An antibody Fv against a helix-hairpin-helix protein from Moraxella lincolnii

The surface we are looking at is an exposed helix, with a loop running out of its end and another loop lying alongside. It belongs to a Moraxella lincolnii protein containing a class 1 helix-hairpin-helix DNA-binding motif, and an antibody Fv covers it. All structures here are computed, and every statement about binding is a prediction drawn from a modeled interface, with nothing measured.

Target sequence: MVVIIATINAMLTYTPLMLTSLLKSDCMQYDEQHRPMVNINRADEATLTTLEGIGSSKAQAIILYREMFGGFANVDELAKVKGIGQKTVDNNRDRLSVID

Starting Fv: VH: QVQLQQSDAELVKPGASVKISCKASGYTEGFRYMHWVKQKPEQGLEWIGYINAINGETKYNEKFKGKATLTADKSSSTAYMQLNSLTSEDSAVYFCKMGYINYWGQGTTLTVSS VL: DIVMTQSQKFMSTSLGNRVSVTCKASQNVGTFLAWFQQKPGQSPKTLIYSAKLRVSGVPDRFTGSGSGTDFTLTINNVQSEDLAEYFCQQRYNSPLTFGGGTKLEIK

In silico complex, binder last:
């Protein structure tokens, strides 16, 4: 019982079998406080679509914009992309960058 | 409909300098990065560098450092490339290109001949 | 410098056929790859950017594929106006290097 309780305490995520620790560790990588930054000047379409409100069509519009203008000078320029407004930029601000 | 108009062809002697211009007209709000490309007859394309016309920042292919100097005048939407100490190896067609998509100048032919 | 290699210098095909132009990068360039078409006496024109995205107005018979180091421009249903030289360019790191080109002929 004590060993089981100590093991359960180490497994506070308490998921079936090995899902919490070994097989499901990917879920722990993507918590809201540690989501990866997205450099809008270098991210591919797949990475861009991880932004809230950005699907394939808008991701391609971002790529088109940076190809036409040589890149984004700052994060707020993202609002100049067709179909992307300032609210979308603000909703993603903590994840957006123009440099690594 | 952005248009890039380059200066006329040049015939110059070895050792001289030349300044090629590239004037953007039409939608000039995108006048930020101007790239320059060299093409020799029956040879490939070489990227020379770019200038950021907003802040003056430049980036050069190492092969062209000392050879090429890039400048821009934002108020006239014109970029310039000066080529120094010309030799026959500098004879080529030079293109300006704004952005990466379909905004190419018509090319400026430079002939360096003794 | 990232070397871009187009091993096929010349290619011949017939009208209506499918042809593939290849381009290999000396290191991973992700999807930062463009394809250009140049007809004699003309400036280059961009066909494909970001490896697979077609420039507006380019016929859909032109398709780009690949990522990383191996890239292909495929021309389906080749037309007479497709006779040109085709170049790839990486835009991942400076200097922005071009492939040596592939000349397409119709026999």
């Amino acid at each position: 019982m004590v060993v089981i309780i100590a093991t359960i305490n180490a497994m506070l995520t308490y998921t079936p079998l090995m899902l919490t620790s070994l097989l499901k560790s990917d879920c722990m990588q993507y918590d809201e406080q540690h989501r990866p930054m997205v450099n809008i000047n270098r991210a591919d379409e797949a990475t861009l679509t991880t932004l809230e409100g950005i699907g394939s069509s808008k991701a391609q519009a971002i790529i088109l914009y940076r190809e036409m203008f040589g890149g984004f000078a700052n994060v707020d320029e993202l609002a100049k992309v067709k179909g992307i407004g300032q609210k979308t930029v603000d909703n993603n601000r903590d994840r957006l960058s123009v440099i690594d | 409909q952005v248009q890039l108009q380059q200066s006329d062809a040049e015939l110059v002697k070895p050792g001289a300098s030349v300044k090629i211009s590239c004037k953007a007209s039409g939608y000039t709000e995108g006048f930020r990065y101007m790239h320059w490309v060299k093409q020799k007859p029956e040879q490939g394309l070489e990227w020379i560098g770019y200038i950021n016309a907003i802040n003056g920042e430049t980036k050069y292919n190492e092969k062209f450092k000392g050879k090429a100097t890039l400048t821009a005048d934002k108020s006239s939407s014109t970029a310039y490339m000066q080529l120094n100490s010309l030799t026959s190896e500098d004879s080529a067609v030079y293109f300006c290109k704004m952005g990466y998509i379909n905004y190419w100048g018509q090319g400026t032919t430079l002939t360096v001949s003794s | 410098d990232i070397v871009m290699t187009q091993s096929q210098k010349f290619m011949s095909t017939s009208l209506g056929n499918r042809v593939s132009v290849t381009c290999k990068a000396s290191q991973n360039v992700g999807t930062f790859l463009a394809w250009f078409q140049q007809k004699p006496g003309q400036s280059p024109k961009t066909l494909i950017y970001s490896a697979k995205l077609r420039v507006s107005g380019v016929p859909d018979r032109f398709t780009g594929s690949g990522s990383g180091t191996d890239f292909t421009l495929t021309i389906n249903n080749v037309q007479s106006e497709d006779l040109a030289e085709y170049f790839c360019q990486q835009r991942y790191n400076s200097p922005l290097t071009f492939g040596g080109g592939t000349k397409l002929e119709i026999k």

Numbering runs sequentially along each chain, rather than by an antibody convention. Binder residues carry VH or VL, and unprefixed residues belong to the target. We compare each variant with the reference, the best design so far, beginning with the starting Fv.

Variant 1. We begin in CDR-L1 with VL T31D, where the threonine just grazes D44. The replacement is predicted to impair binding. No reliable pose emerges, so we cannot inspect new contacts, but a carboxylate beside the acidic D44 could well be repelled.

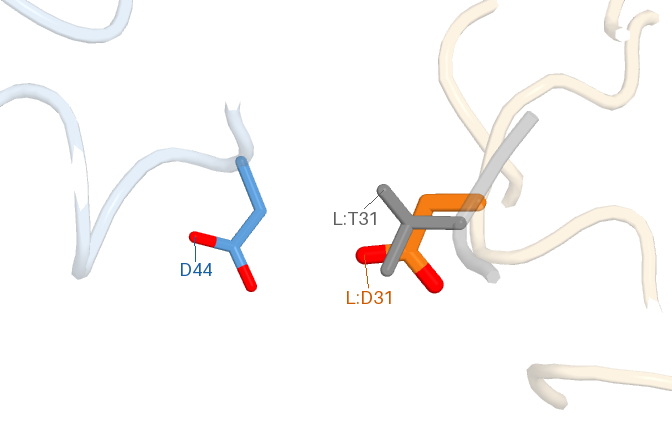
VL T31D beside D44, with the old side chain in gray, the new one in orange and the target in blue. Dashes in these pictures mark polar contacts in a single prediction; the text goes by what most predictions agree on, which may be fewer bonds.

Variant 2. VH N102M changes a CDR-H3 asparagine that has no lasting contact with the target. Predicted affinity is higher. The methionine rests against M68, probably because a longer, flexible, nonpolar side chain can reach and cover that greasy surface. This variant becomes the reference.

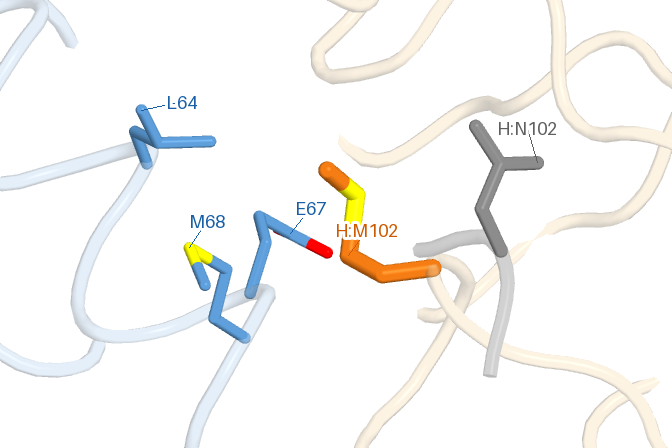
VH N102M with L64, E67 and M68.

Variant 3. Back in CDR-L1, VL F32L replaces a ring that lies against R42 and R66. This is predicted to improve binding. Leucine keeps the R42 contact and gives up R66, while VL Y92 gains a hydrogen bond to R42. The smaller side chain may give that arginine more room to settle. We carry the leucine forward.

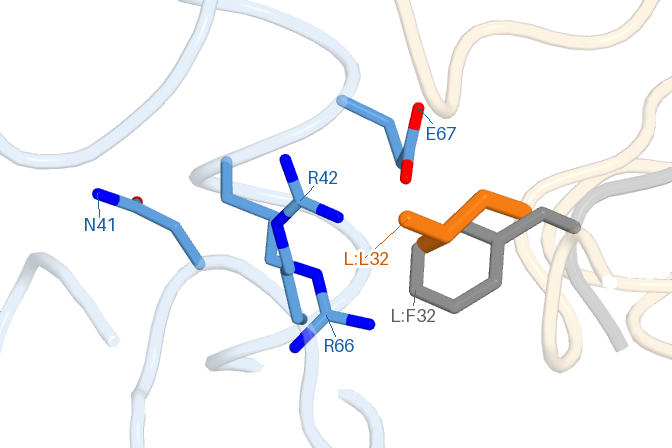
VL F32L among N41, R42, R66 and E67.

Variant 4. VL S50T adds a methyl group to a CDR-L2 serine that only brushes I63 and R66. Predicted affinity is much lower. Threonine now presses against I63 and E67, so the added contact does not explain the loss by itself. Perhaps a branched side chain crowds the helix here.

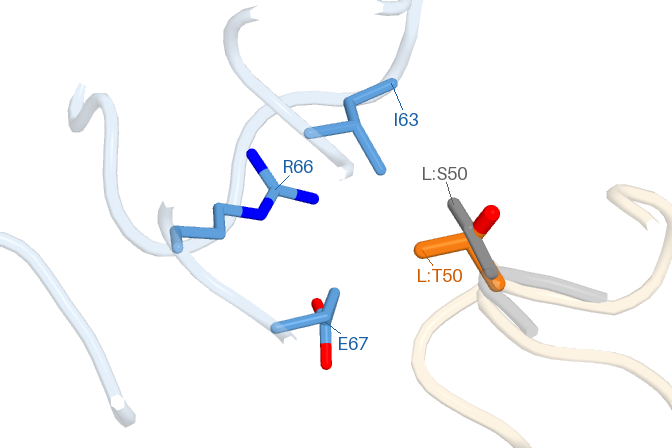
VL S50T facing I63, R66 and E67.

Variant 5. Next comes VL Y49L/L53Y. The framework tyrosine spans I63, L64 and E67, and the CDR-L2 leucine meets Q60 and I63. Together the replacements are predicted to impair binding severely. VL L49 reaches only E67, and VL Y53 only L64. VL S50 gains a hydrogen bond to E67 and VH Y100 touches M68, but VH Y100 loses its backbone bond to E67, VH I101 leaves E67, and VH M102 leaves M68. The disturbance apparently spreads to CDR-H3, though we cannot divide the blame.

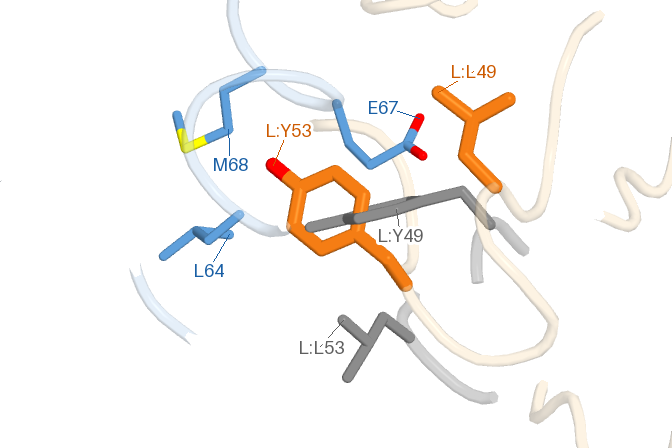
VL Y49L/L53Y near L64, E67 and M68, with the old binder superimposed on the new pose.

Variant 6. In CDR-H1, VH R32Y replaces an arginine that forms a salt bridge with E77 and a hydrogen bond to the G71 backbone. Predicted affinity falls sharply. Tyrosine makes neither interaction and merely skims F69. This site seems to need arginine's positive charge and its reach as a hydrogen-bond donor.

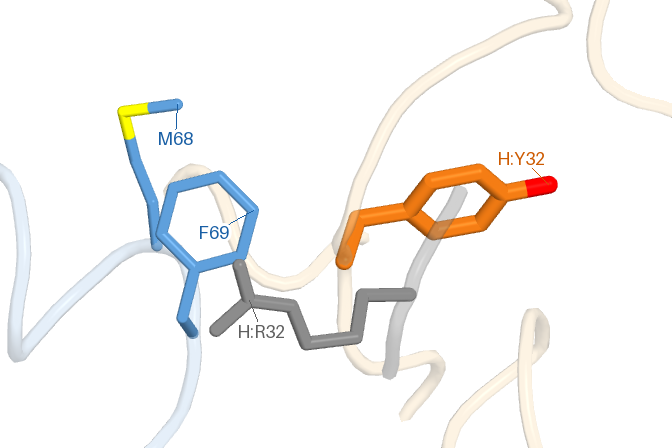
VH R32Y near M68 and F69, with the old binder superimposed on the new pose.

Variant 7. VL Y49A removes the ring lying across I63, L64 and E67. The variant has lower predicted affinity. Alanine touches only E67, and although VL L53 picks up L64, VL Y92 loses a hydrogen bond to R42. A methyl group is probably too small to cover this hydrophobic part of the helix.

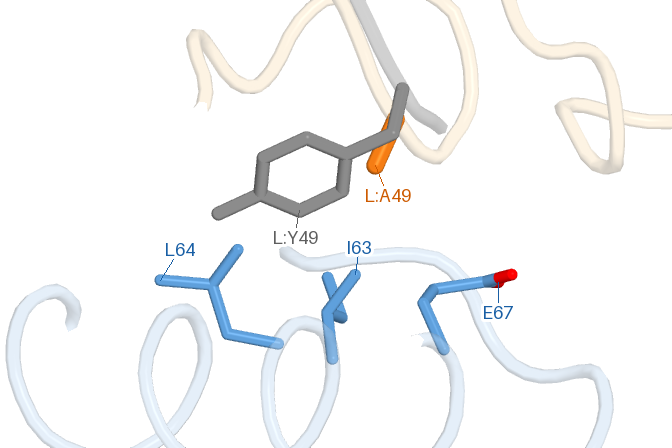
VL Y49A opposite I63, L64 and E67.

Variant 8. At the same position, VL Y49R puts a long cation in place of the tyrosine's contacts with I63, L64 and E67. It is predicted to impair binding greatly, and the model finds no convincing pose. Taking leucine, alanine and arginine together, the likely requirement is a broad ring, even with an acid nearby.

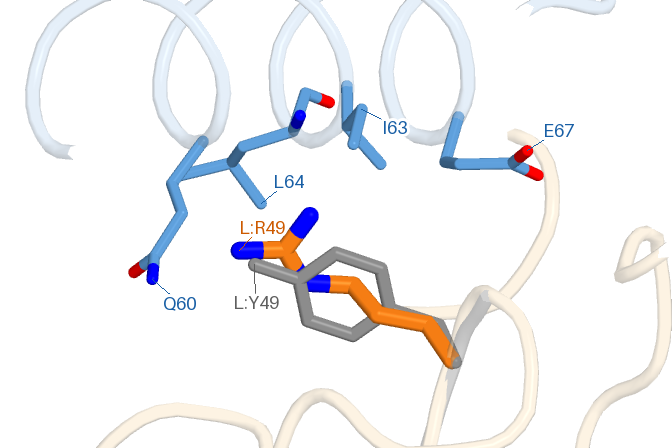
VL Y49R near Q60, I63, L64 and E67, with the variant placed on the earlier design's pose.

Variant 9. VH Y33R/G99A changes a CDR-H1 tyrosine resting on F69 and G70, and a CDR-H3 glycine in faint contact with E67 and M68. Predicted affinity is far lower. The arginine lies on G70 and hydrogen-bonds to its backbone, while the alanine just reaches E67. The pose shifts, however: VH Y100 gains M68 but loses its backbone bond to E67, and VH R32 lets go of G71 and E77. Either replacement might cause that movement.

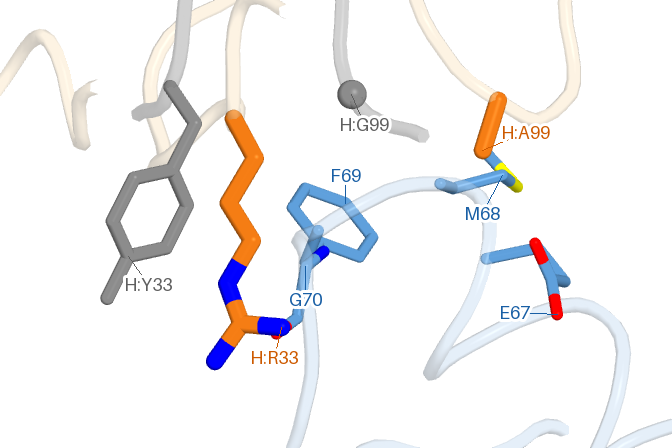
VH Y33R/G99A with E67, M68, F69 and G70.

Variant 10. VL L53I swaps the leucine against Q60 and I63 for its isomer. The change is predicted to impair binding substantially. Isoleucine keeps I63 but loses Q60. Since the two side chains are equally large and similarly nonpolar, the position of the branch is the likely cause.

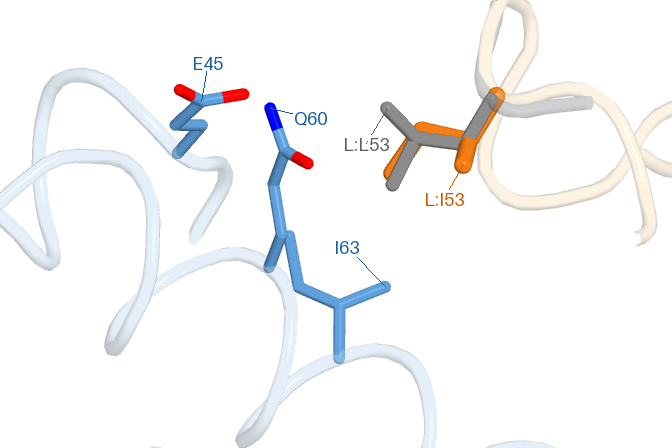
VL L53I beside E45, Q60 and I63.

Variant 11. Now consider VH Y33F/Y100A. VH Y33 sits on F69 and G70, while VH Y100 covers E67 and G70 and hydrogen-bonds to both backbones. Here predicted affinity is much lower. Phenylalanine preserves its position's contacts. Alanine keeps the E67 contact and backbone bond but loses G70, and VH R32 loses its bond to G71. The missing ring is the likelier culprit, although this pair does not isolate it.

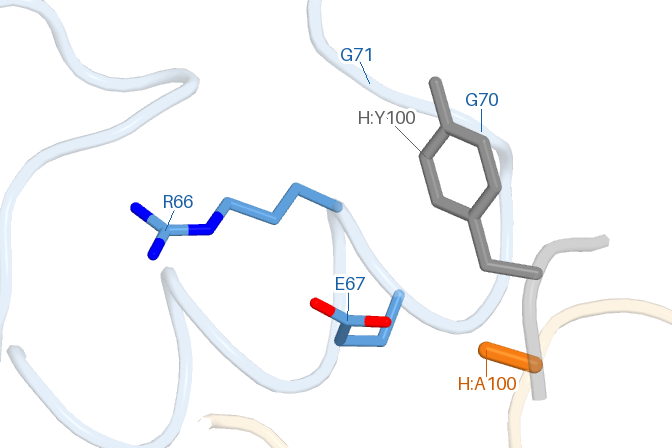
VH Y100A with R66, E67, G70 and G71.

Variant 12. VH I101L/VL Y92P alters the third CDR of each chain. The isoleucine leans on E67, and the tyrosine lies against R42 and hydrogen-bonds to it, partly through its own backbone. The pair is predicted to impair binding heavily, and no trustworthy pose results. Proline lacks both the ring and a backbone NH and may distort the loop, but the leucine could also contribute.

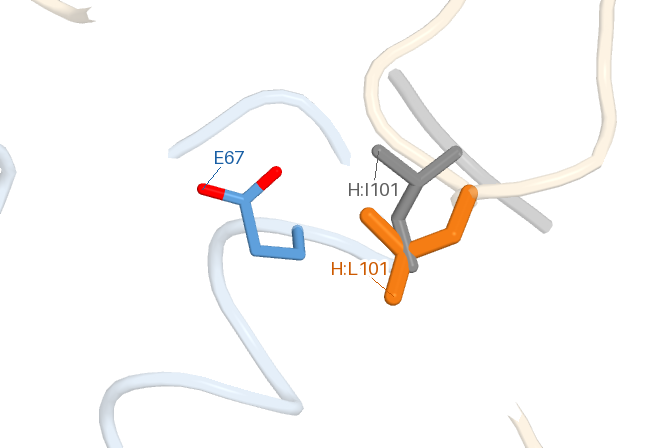
VH I101L next to E67.

Variant 13. With VL L53D, an acid replaces the leucine that meets Q60 and I63. Predicted affinity drops a long way, and the pose is too uncertain to read. A charge is probably costly against I63. Along with the isoleucine result, this suggests that both leucine's shape and its nonpolar character matter.

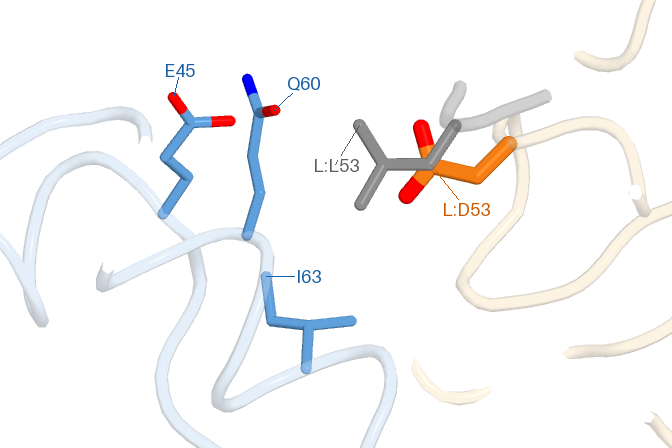
VL L53D near E45, Q60 and I63.

Variant 14. VL L32Y puts a ring in place of the leucine on R42. This is predicted to impair binding markedly. Tyrosine hydrogen-bonds to the R42 backbone, and elsewhere VH E29 forms a salt bridge with K80. Yet VL Y92 loses its packing and a hydrogen bond with R42, and VL N93 loses its bond there too. As with phenylalanine, a ring seems to hinder the neighbors' hold on this arginine.

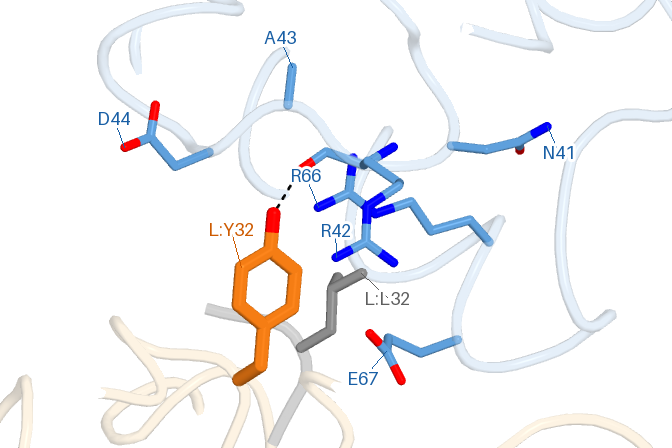
VL L32Y with N41, R42, D44 and R66.

Variant 15. VH G30L/VL L33F changes the first CDR of each chain, at positions with no stable target contact. Predicted affinity is higher. VH L30 settles onto M68 and F69, VL F33 still makes no steady contact, and VL Y92 gives up a hydrogen bond to R42. New hydrophobic burial is a plausible reason, but we cannot exclude an indirect effect of the phenylalanine. Both replacements enter the reference.

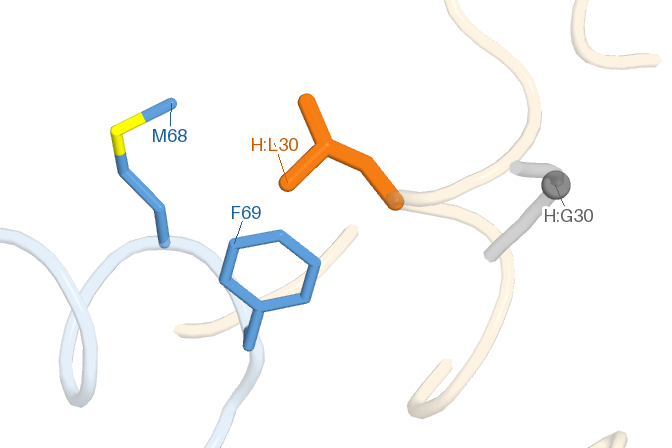
VH G30L beside M68 and F69, with the old binder superimposed on the new pose.

Variant 16. VL L32D/Y92F changes residues that both rest on R42, the tyrosine also bonding to it through its backbone. The combination is predicted to impair binding strongly. Aspartate forms a salt bridge with R42, and phenylalanine keeps the packing and backbone bond. VL R91 is no longer close to the like-charged R66, but VL T31 leaves D44 and VH R32 loses its bond to G71. The salt bridge may not repay the cost of stripping water from the acid, though the missing hydroxyl could also matter.

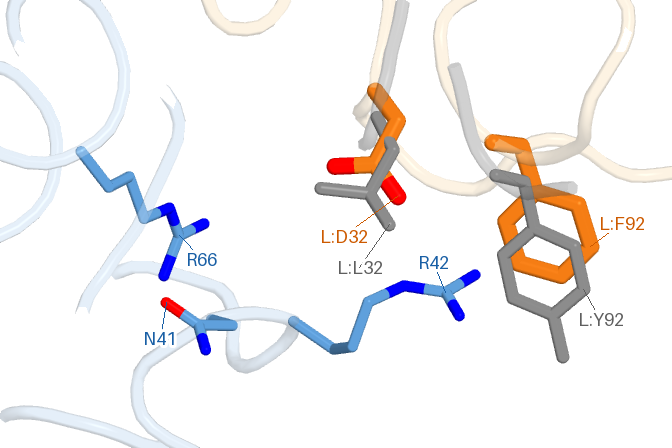
VL L32D/Y92F with N41, R42 and R66.

The best design is therefore variant 15, carrying VH G30L/N102M and VL F32L/L33F. Its modeled interface is confident, and its predicted affinity is far higher than that of the starting Fv.

Final Fv: VH: QVQLQQSDAELVKPGASVKISCKASGYTELFRYMHWVKQKPEQGLEWIGYINAINGETKYNEKFKGKATLTADKSSSTAYMQLNSLTSEDSAVYFCKMGYIMYWGQGTTLTVSS VL: DIVMTQSQKFMSTSLGNRVSVTCKASQNVGTLFAWFQQKPGQSPKTLIYSAKLRVSGVPDRFTGSGSGTDFTLTINNVQSEDLAEYFCQQRYNSPLTFGGGTKLEIK

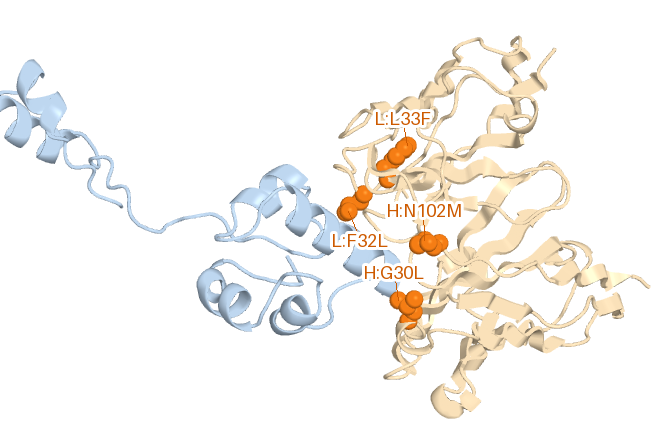
The final complex, with the target in pale blue, the binder in pale orange and the side chains that differ from the start as orange spheres.

So what does this target want? Along the helix, the predictions favor closely fitted packing: tyrosine at VL 49 across I63 and L64, leucine at VL 53, a small serine at VL 50, and methionine at VH 102 on M68. Leucine at VH 30 extends that cover to F69, though its benefit is seen only together with VL F33.

The favored designs also keep their polar anchors. VH R32 holds E77 and the G71 backbone, the VH Y100 backbone and VL R91 engage E67, and the rings of VH Y33 and VH Y100 cover G70. At R42, the predictions favor a compact, nonpolar leucine at VL 32, with VL Y92 and VL N93 supplying hydrogen bonds.

They argue against acids at VL 31 and VL 53, arginine or a small residue at VL 49, branching next to the backbone at VL 50 and VL 53, and a ring at VL 32. Above all, they disfavor a new hydrogen bond or salt bridge that comes at the expense of the contacts around it.